Engineer: What surface does the binder cover, and on which target?

Analyst: A largely helical face of a carboxymuconolactone decarboxylase family protein from the Terrabacteria group, with nonpolar side chains bordered by loops and charged residues. Every structure and binding outcome here is computed, not measured.

Engineer: The target sequence is: MSRGAAPVRQLPGTADEIRARVPAVLEAYEFTRDNVLRRGVVDQDLKELCFRFLAGDPATRDVAVRTERERAALEWAEAIAYDSDRAGDALWSRLHLLFSESELVDLGCAIGFELGYQHWRRTIGLAPRDD

The starting minibinder, our first parent sequence, is: MSELKRRLAEAYREESEAGKSAEEIIRALVEVVKEYARENGKSLFELYIEAEAKGILYIPEVAAAFVQAARELEEES

Is a candidate with F45K, R71Q and E74M worse at binding than this parent?

Analyst: Yes, it is predicted to be far worse, with no reliable bound arrangement. In the parent, binder Phe45 in helix 3 lies against target Trp92, His96, Glu101, Leu104 and Val105. In helix 4, Arg71 and Glu74 meet the target loop around Val41. Burying lysine in place of phenylalanine may be costly, but the three edits can't be separated.

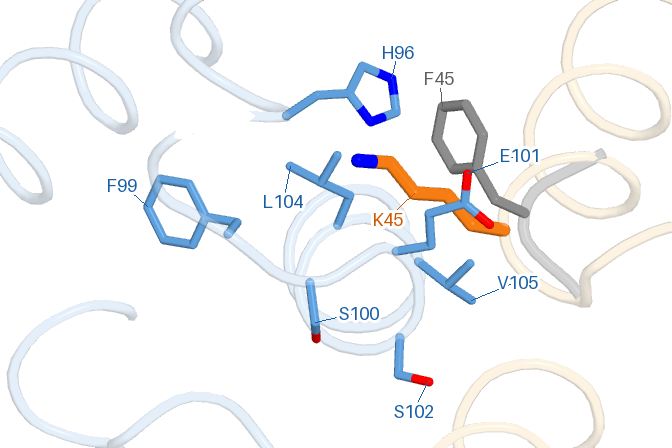
F45K on the parent's pose near target His96, Glu101, Leu104 and Val105, with the old side chain gray, the new orange and the target blue. Here and below, any dashes link polar atoms that lie close in one sampled model; the text counts only contacts that most of the models share.

Engineer: Is a candidate with I49L, E52R and R71I a stronger binder?

Analyst: Yes, it is predicted to be stronger, and it becomes the parent sequence. Binder Ile71 keeps arginine's contacts with target Arg39, Gly40 and Val41 without putting a positive charge beside Arg39, which may help. In helix 3, Leu49 has no consistent contact and Arg52 only grazes target Ile80 and Asp85. The credit belongs to the set.

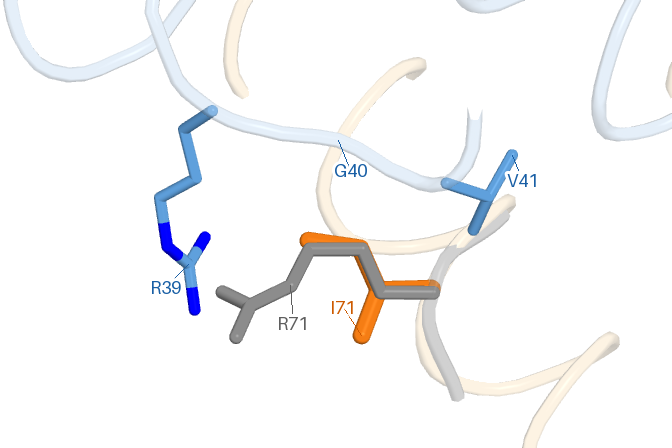
R71I beside target Arg39, Gly40 and Val41.

Engineer: If the parent sequence acquires A22N, which way would binding move?

Analyst: Probably nowhere; the prediction stays flat, so the parent stands. Alanine and asparagine both rest on target Phe31 from binder helix 2, and the amide gains no new partner.

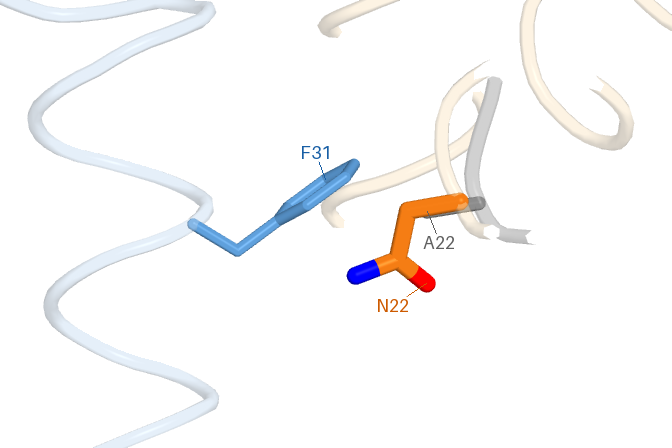
A22N beside target Phe31.

Engineer: Would F45V, Y58M and L73F together bind worse?

Analyst: Yes, far worse in the model, which finds no dependable placement. Binder Tyr58, in a loop, and Leu73, in helix 4, only brush the target in the parent, whereas Phe45 is well embedded. Valine may be too short to replace it, though that edit isn't isolated.

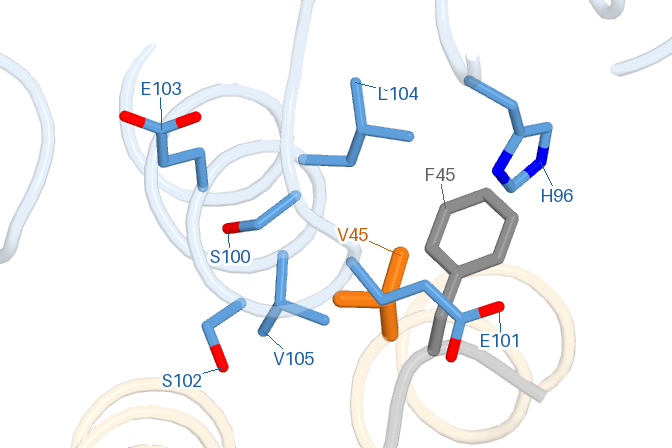
F45V on the parent's pose near target His96, Glu101, Leu104 and Val105.

Engineer: Does F45L alone make a stronger binder?

Analyst: Yes, stronger by prediction, and it is carried forward. Leucine gives up target His96 but keeps Trp92, Glu101, Leu104 and Val105. Binder Tyr48 gains a hydrogen bond to the backbone of target Gly108, while binder Leu49 reaches Trp92 and Val67 packs against Cys109. A smaller nonpolar side chain seems to let its neighbours settle closer.

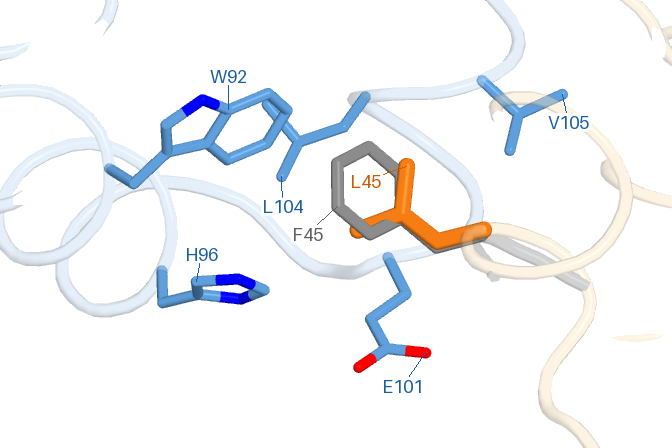
F45L among target Trp92, His96, Glu101, Leu104 and Val105.

Engineer: Suppose the parent sequence takes on I26M and Y58F. Where does binding go?

Analyst: Upward, the model suggests, so both edits join the parent. Binder Met26 in helix 2 lies on target Phe31 as isoleucine did, and Phe58, like tyrosine, skims target Phe113. Binder Val67 gains contact with target Asp106. Flexible methionine may fit the ring better, but neither edit is tested alone.

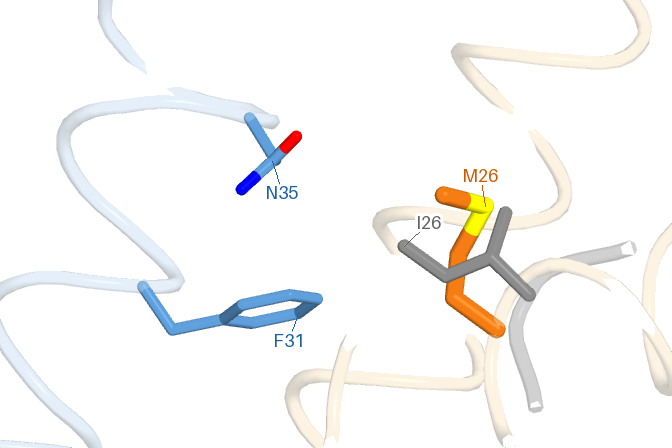
I26M near target Phe31 and Asn35.

Engineer: Is the Y48D candidate worse at binding?

Analyst: Yes, predicted binding is far worse, and no convincing complex forms. Binder Tyr48 in helix 3 spans target Trp76, Val105, Gly108 and Cys109. Aspartate probably both leaves that patch uncovered and brings a charge into nonpolar surroundings.

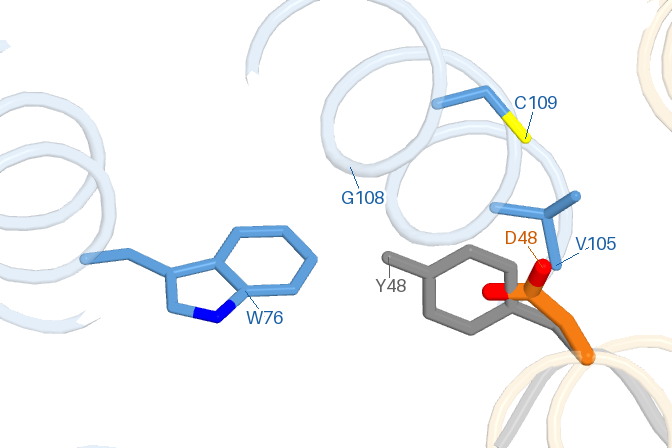
Y48D near target Trp76, Val105, Gly108 and Cys109.

Engineer: Do A22S and E74D give a stronger binder?

Analyst: No, the predictions are equivalent, and the parent stays. Binder Ser22 still meets target Phe31. The shorter Asp74 keeps target Val41 but loses Ser102 and the hydrogen bond to Ser100, and binder Tyr48 loses target Trp76. That hydrogen bond appears dispensable here.

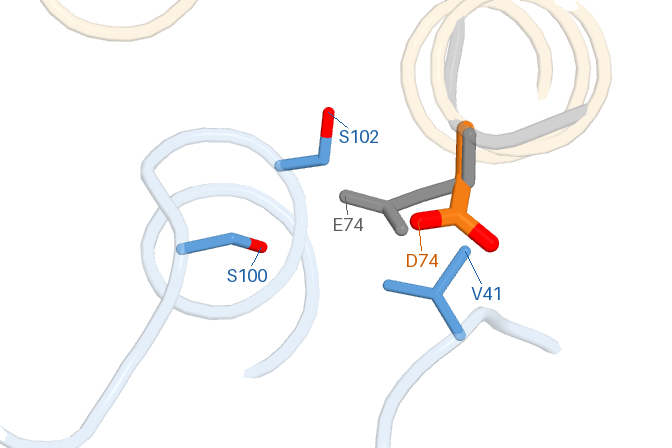
E74D near target Val41, Ser100 and Ser102.

Engineer: Which direction would Q68K move binding?

Analyst: Most likely neither; it is computed to be level, and isn't kept. Binder Gln68 in helix 4 hydrogen bonds to target Arg39, and lysine swaps that for a nearby like charge. The contacts don't explain why this costs so little.

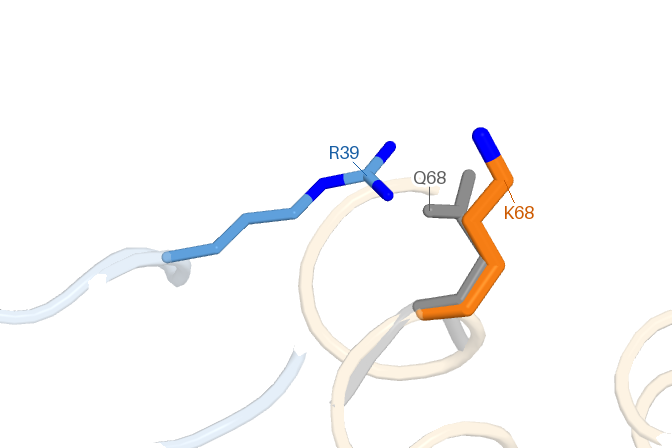
Q68K beside target Arg39.

Engineer: Is a candidate with A22R and V67T worse?

Analyst: No, they're comparable in the model, and the parent is unchanged. Binder Arg22 reaches target Ala28 as well as Phe31. In helix 4, Val67 packs against target Val36, Asp106 and Cys109, which the more polar threonine touches only lightly. Binder Glu74 also nears the like-charged target Glu103. A gain might be masking a loss.

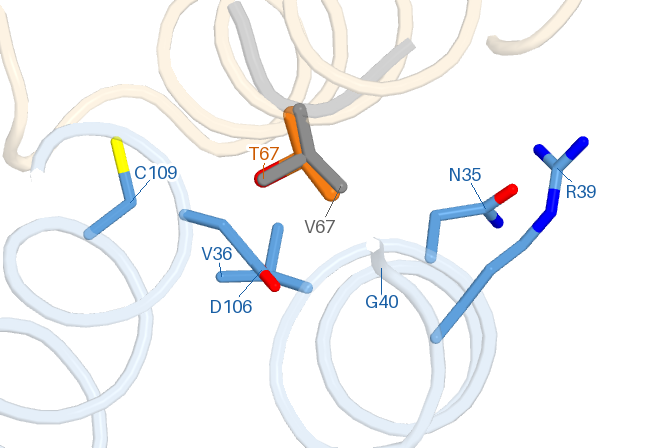
V67T near target Val36, Asp106 and Cys109.

Engineer: Do A22W and L45R strengthen binding?

Analyst: No, it is predicted to be much weaker, with no settled binding mode. Arginine puts a long, charged group where binder Leu45 meets target Leu104 and Val105. That seems the likelier problem, since binder position 22 has tolerated several substitutions, but tryptophan could also crowd target Phe31.

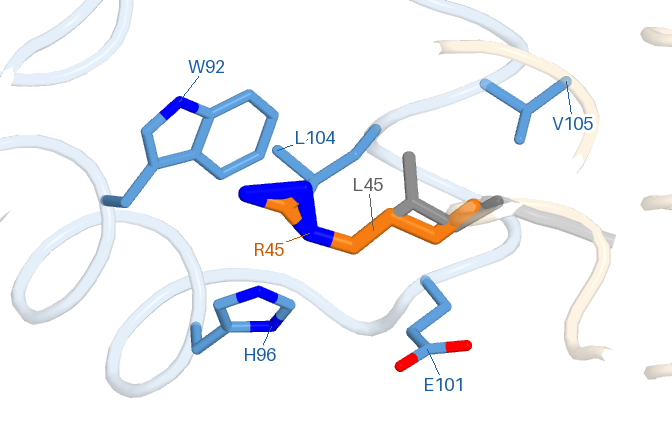
L45R on the parent's pose near target Trp92, Glu101, Leu104 and Val105.

Engineer: If the parent sequence acquires M26W and A70I, where would binding move?

Analyst: Sharply downward, by prediction, leaving no trustworthy placement. Binder Met26 touches target Phe31, and Ala70 in helix 4 sits against target Ser102. Both edits add bulk at existing contacts, so either could push the surfaces apart.

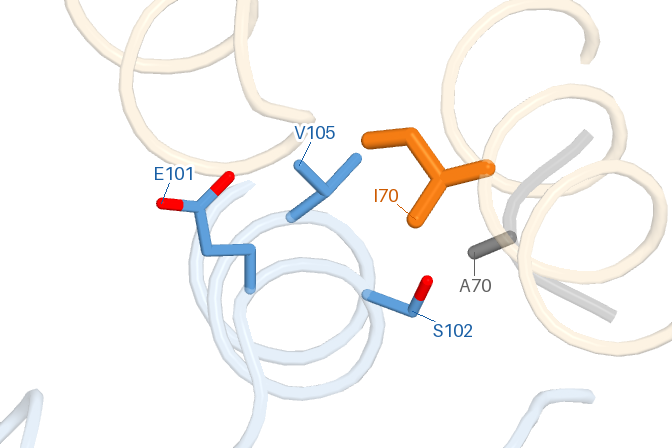
A70I on the parent's pose near target Glu101, Ser102 and Val105.

Engineer: Do R52I, F66L and E74N make binding worse?

Analyst: Yes, it is modelled as worse. Binder Ile52 loses arginine's light touch on target Trp76 and Ile80. In helix 4, Leu66 only grazes target Val105, where phenylalanine packed, and Asn74 keeps just target Val41. Binder Tyr48, Leu49 and Pro60 lose target Trp76, Trp92 and Phe113 respectively, suggesting a general loosening.

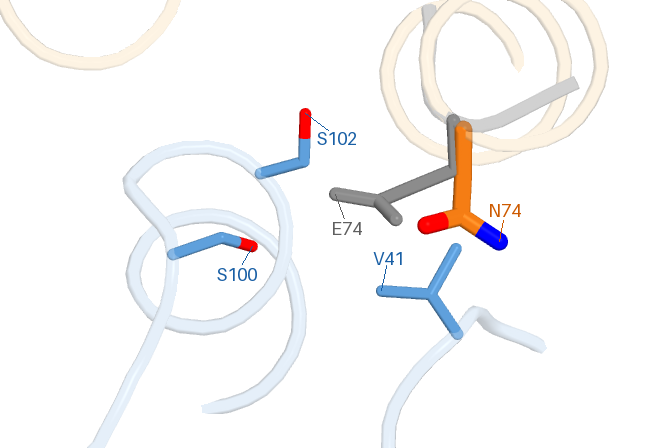
E74N near target Val41, Ser100 and Ser102.

Engineer: Is a candidate with L45V, F58M and F66E stronger?

Analyst: No, it is expected to be far weaker, and the model can't place it with confidence. Binder Leu45 and Phe66 both cover target Val105, so shortening one and charging the other plausibly exposes that patch. Met58 also replaces a light contact with target Phe113.

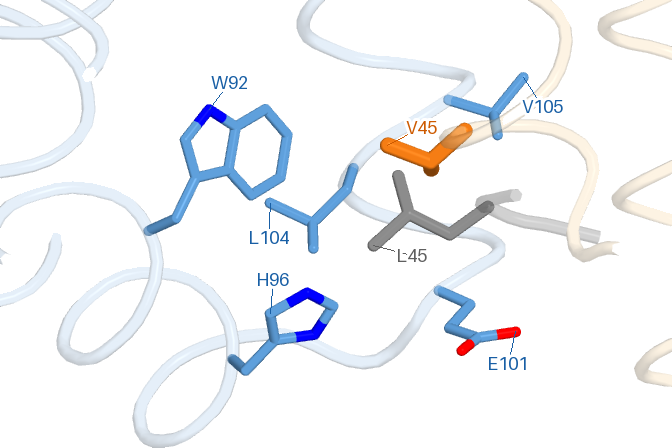
L45V near target Trp92, Glu101, Leu104 and Val105.

Engineer: Which way would M26I, L49V and P60S take binding?

Analyst: Far downward in the prediction, with no reliable complex. Binder Pro60 in helix 4 contacts target Phe31 and Phe113, and Leu49 reaches target Trp92. Serine and valine offer those rings less nonpolar surface. Ile26 supported a modelled interface in earlier parents, so it is the least likely cause.

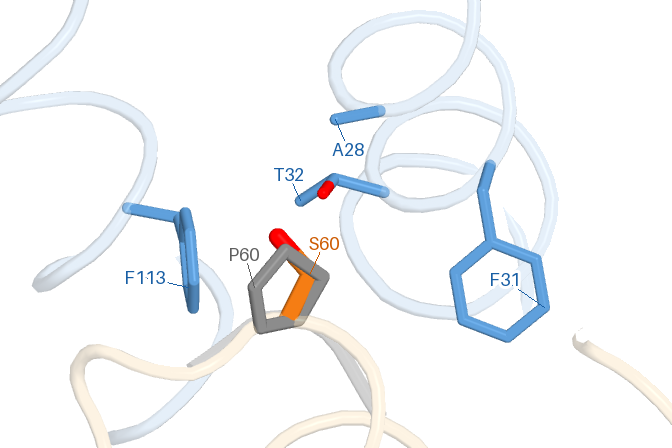
P60S on the parent's pose near target Phe31 and Phe113.

Engineer: Is a candidate with L44M, L49V and A70V worse?

Analyst: Yes, far worse as computed, without a dependable pose. Binder Leu44 in helix 3 rests on target Val105, Leu49 on Trp92 and Ala70 on Ser102. Shortening Leu49 and enlarging Ala70 each recur in poorly rated candidates, hinting at a close fit, though neither is isolated.

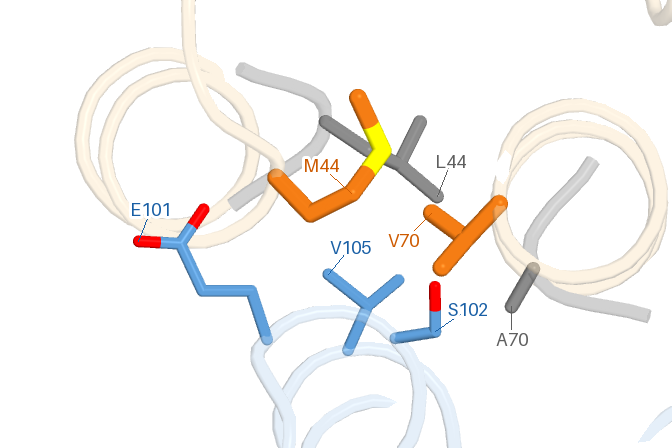
A70V and L44M on the parent's pose near target Glu101, Ser102 and Val105.

Engineer: Do E23M and L44Y give a stronger binder?

Analyst: No, the model rates it much weaker and finds no clear bound position. Binder Glu23 in helix 2 hardly meets target Phe31, while Leu44 packs directly against target Val105. Tyrosine may be too bulky there, but Met23 could contribute.

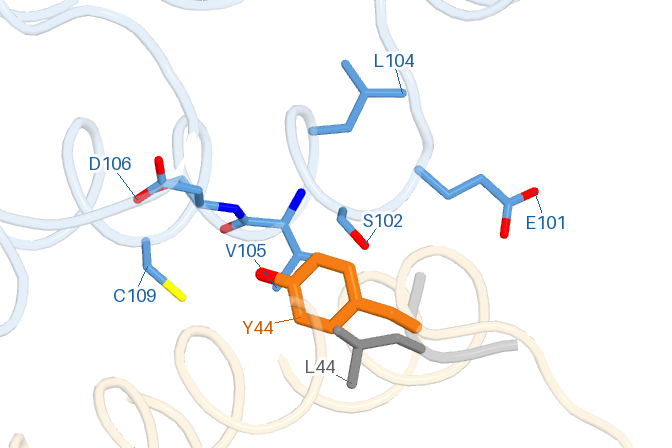
L44Y on the parent's pose near target Ser102, Val105 and Asp106.

Engineer: If the parent sequence acquires E61R, where does binding go?

Analyst: Steeply downward, the prediction says. Binder Arg61 in helix 4 still touches target Phe31, as glutamate did, but neighbouring Pro60 loses target Phe31 and Phe113, and binder Tyr48 loses target Trp76. The longer, oppositely charged side chain may shift how the binder sits.

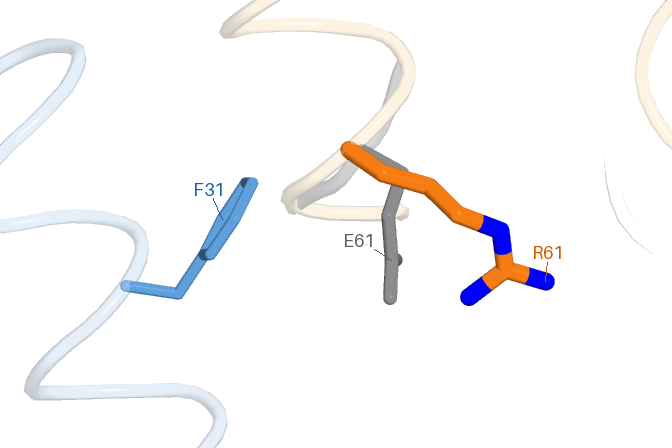
E61R beside target Phe31.

Engineer: Which design is best overall?

Analyst: The parent carrying I26M, F45L, I49L, E52R, Y58F and R71I, which is predicted to bind far better than the start. Its sequence is: MSELKRRLAEAYREESEAGKSAEEIMRALVEVVKEYARENGKSLLELYLEARAKGILFIPEVAAAFVQAAIELEEES

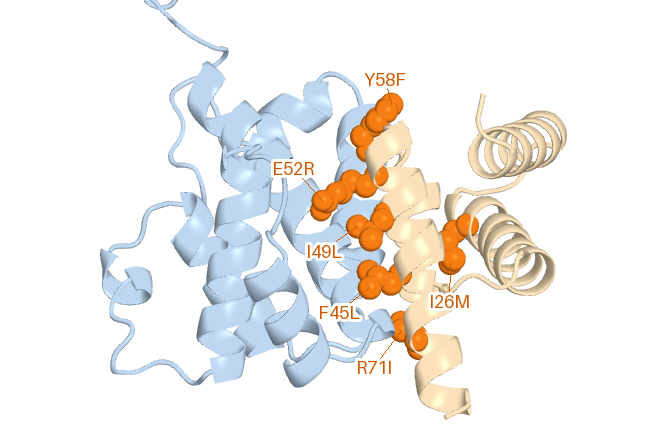
The final complex, with the target pale blue, the binder pale orange and side chains that differ from the start as orange spheres.

Engineer: What does this target want from a binder?

Analyst: The predictions favor close nonpolar packing from helices 3 and 4. Around target Val105, that means binder Leu44, aromatic Tyr48 and Phe66, and leucine over phenylalanine at 45. The target's Phe31 is covered by binder Met26 and Pro60, its Trp92 by Leu49, and its Arg39 loop by uncharged Ile71. Binder positions 22, 68 and 74 accept some variation.

The clearest edits to avoid are Y48D and E61R. With less certainty, since the evidence comes from combined edits, the predictions also disfavor charge at binder positions 45 and 66, valine at 45 or 49, and added bulk at 44 or 70.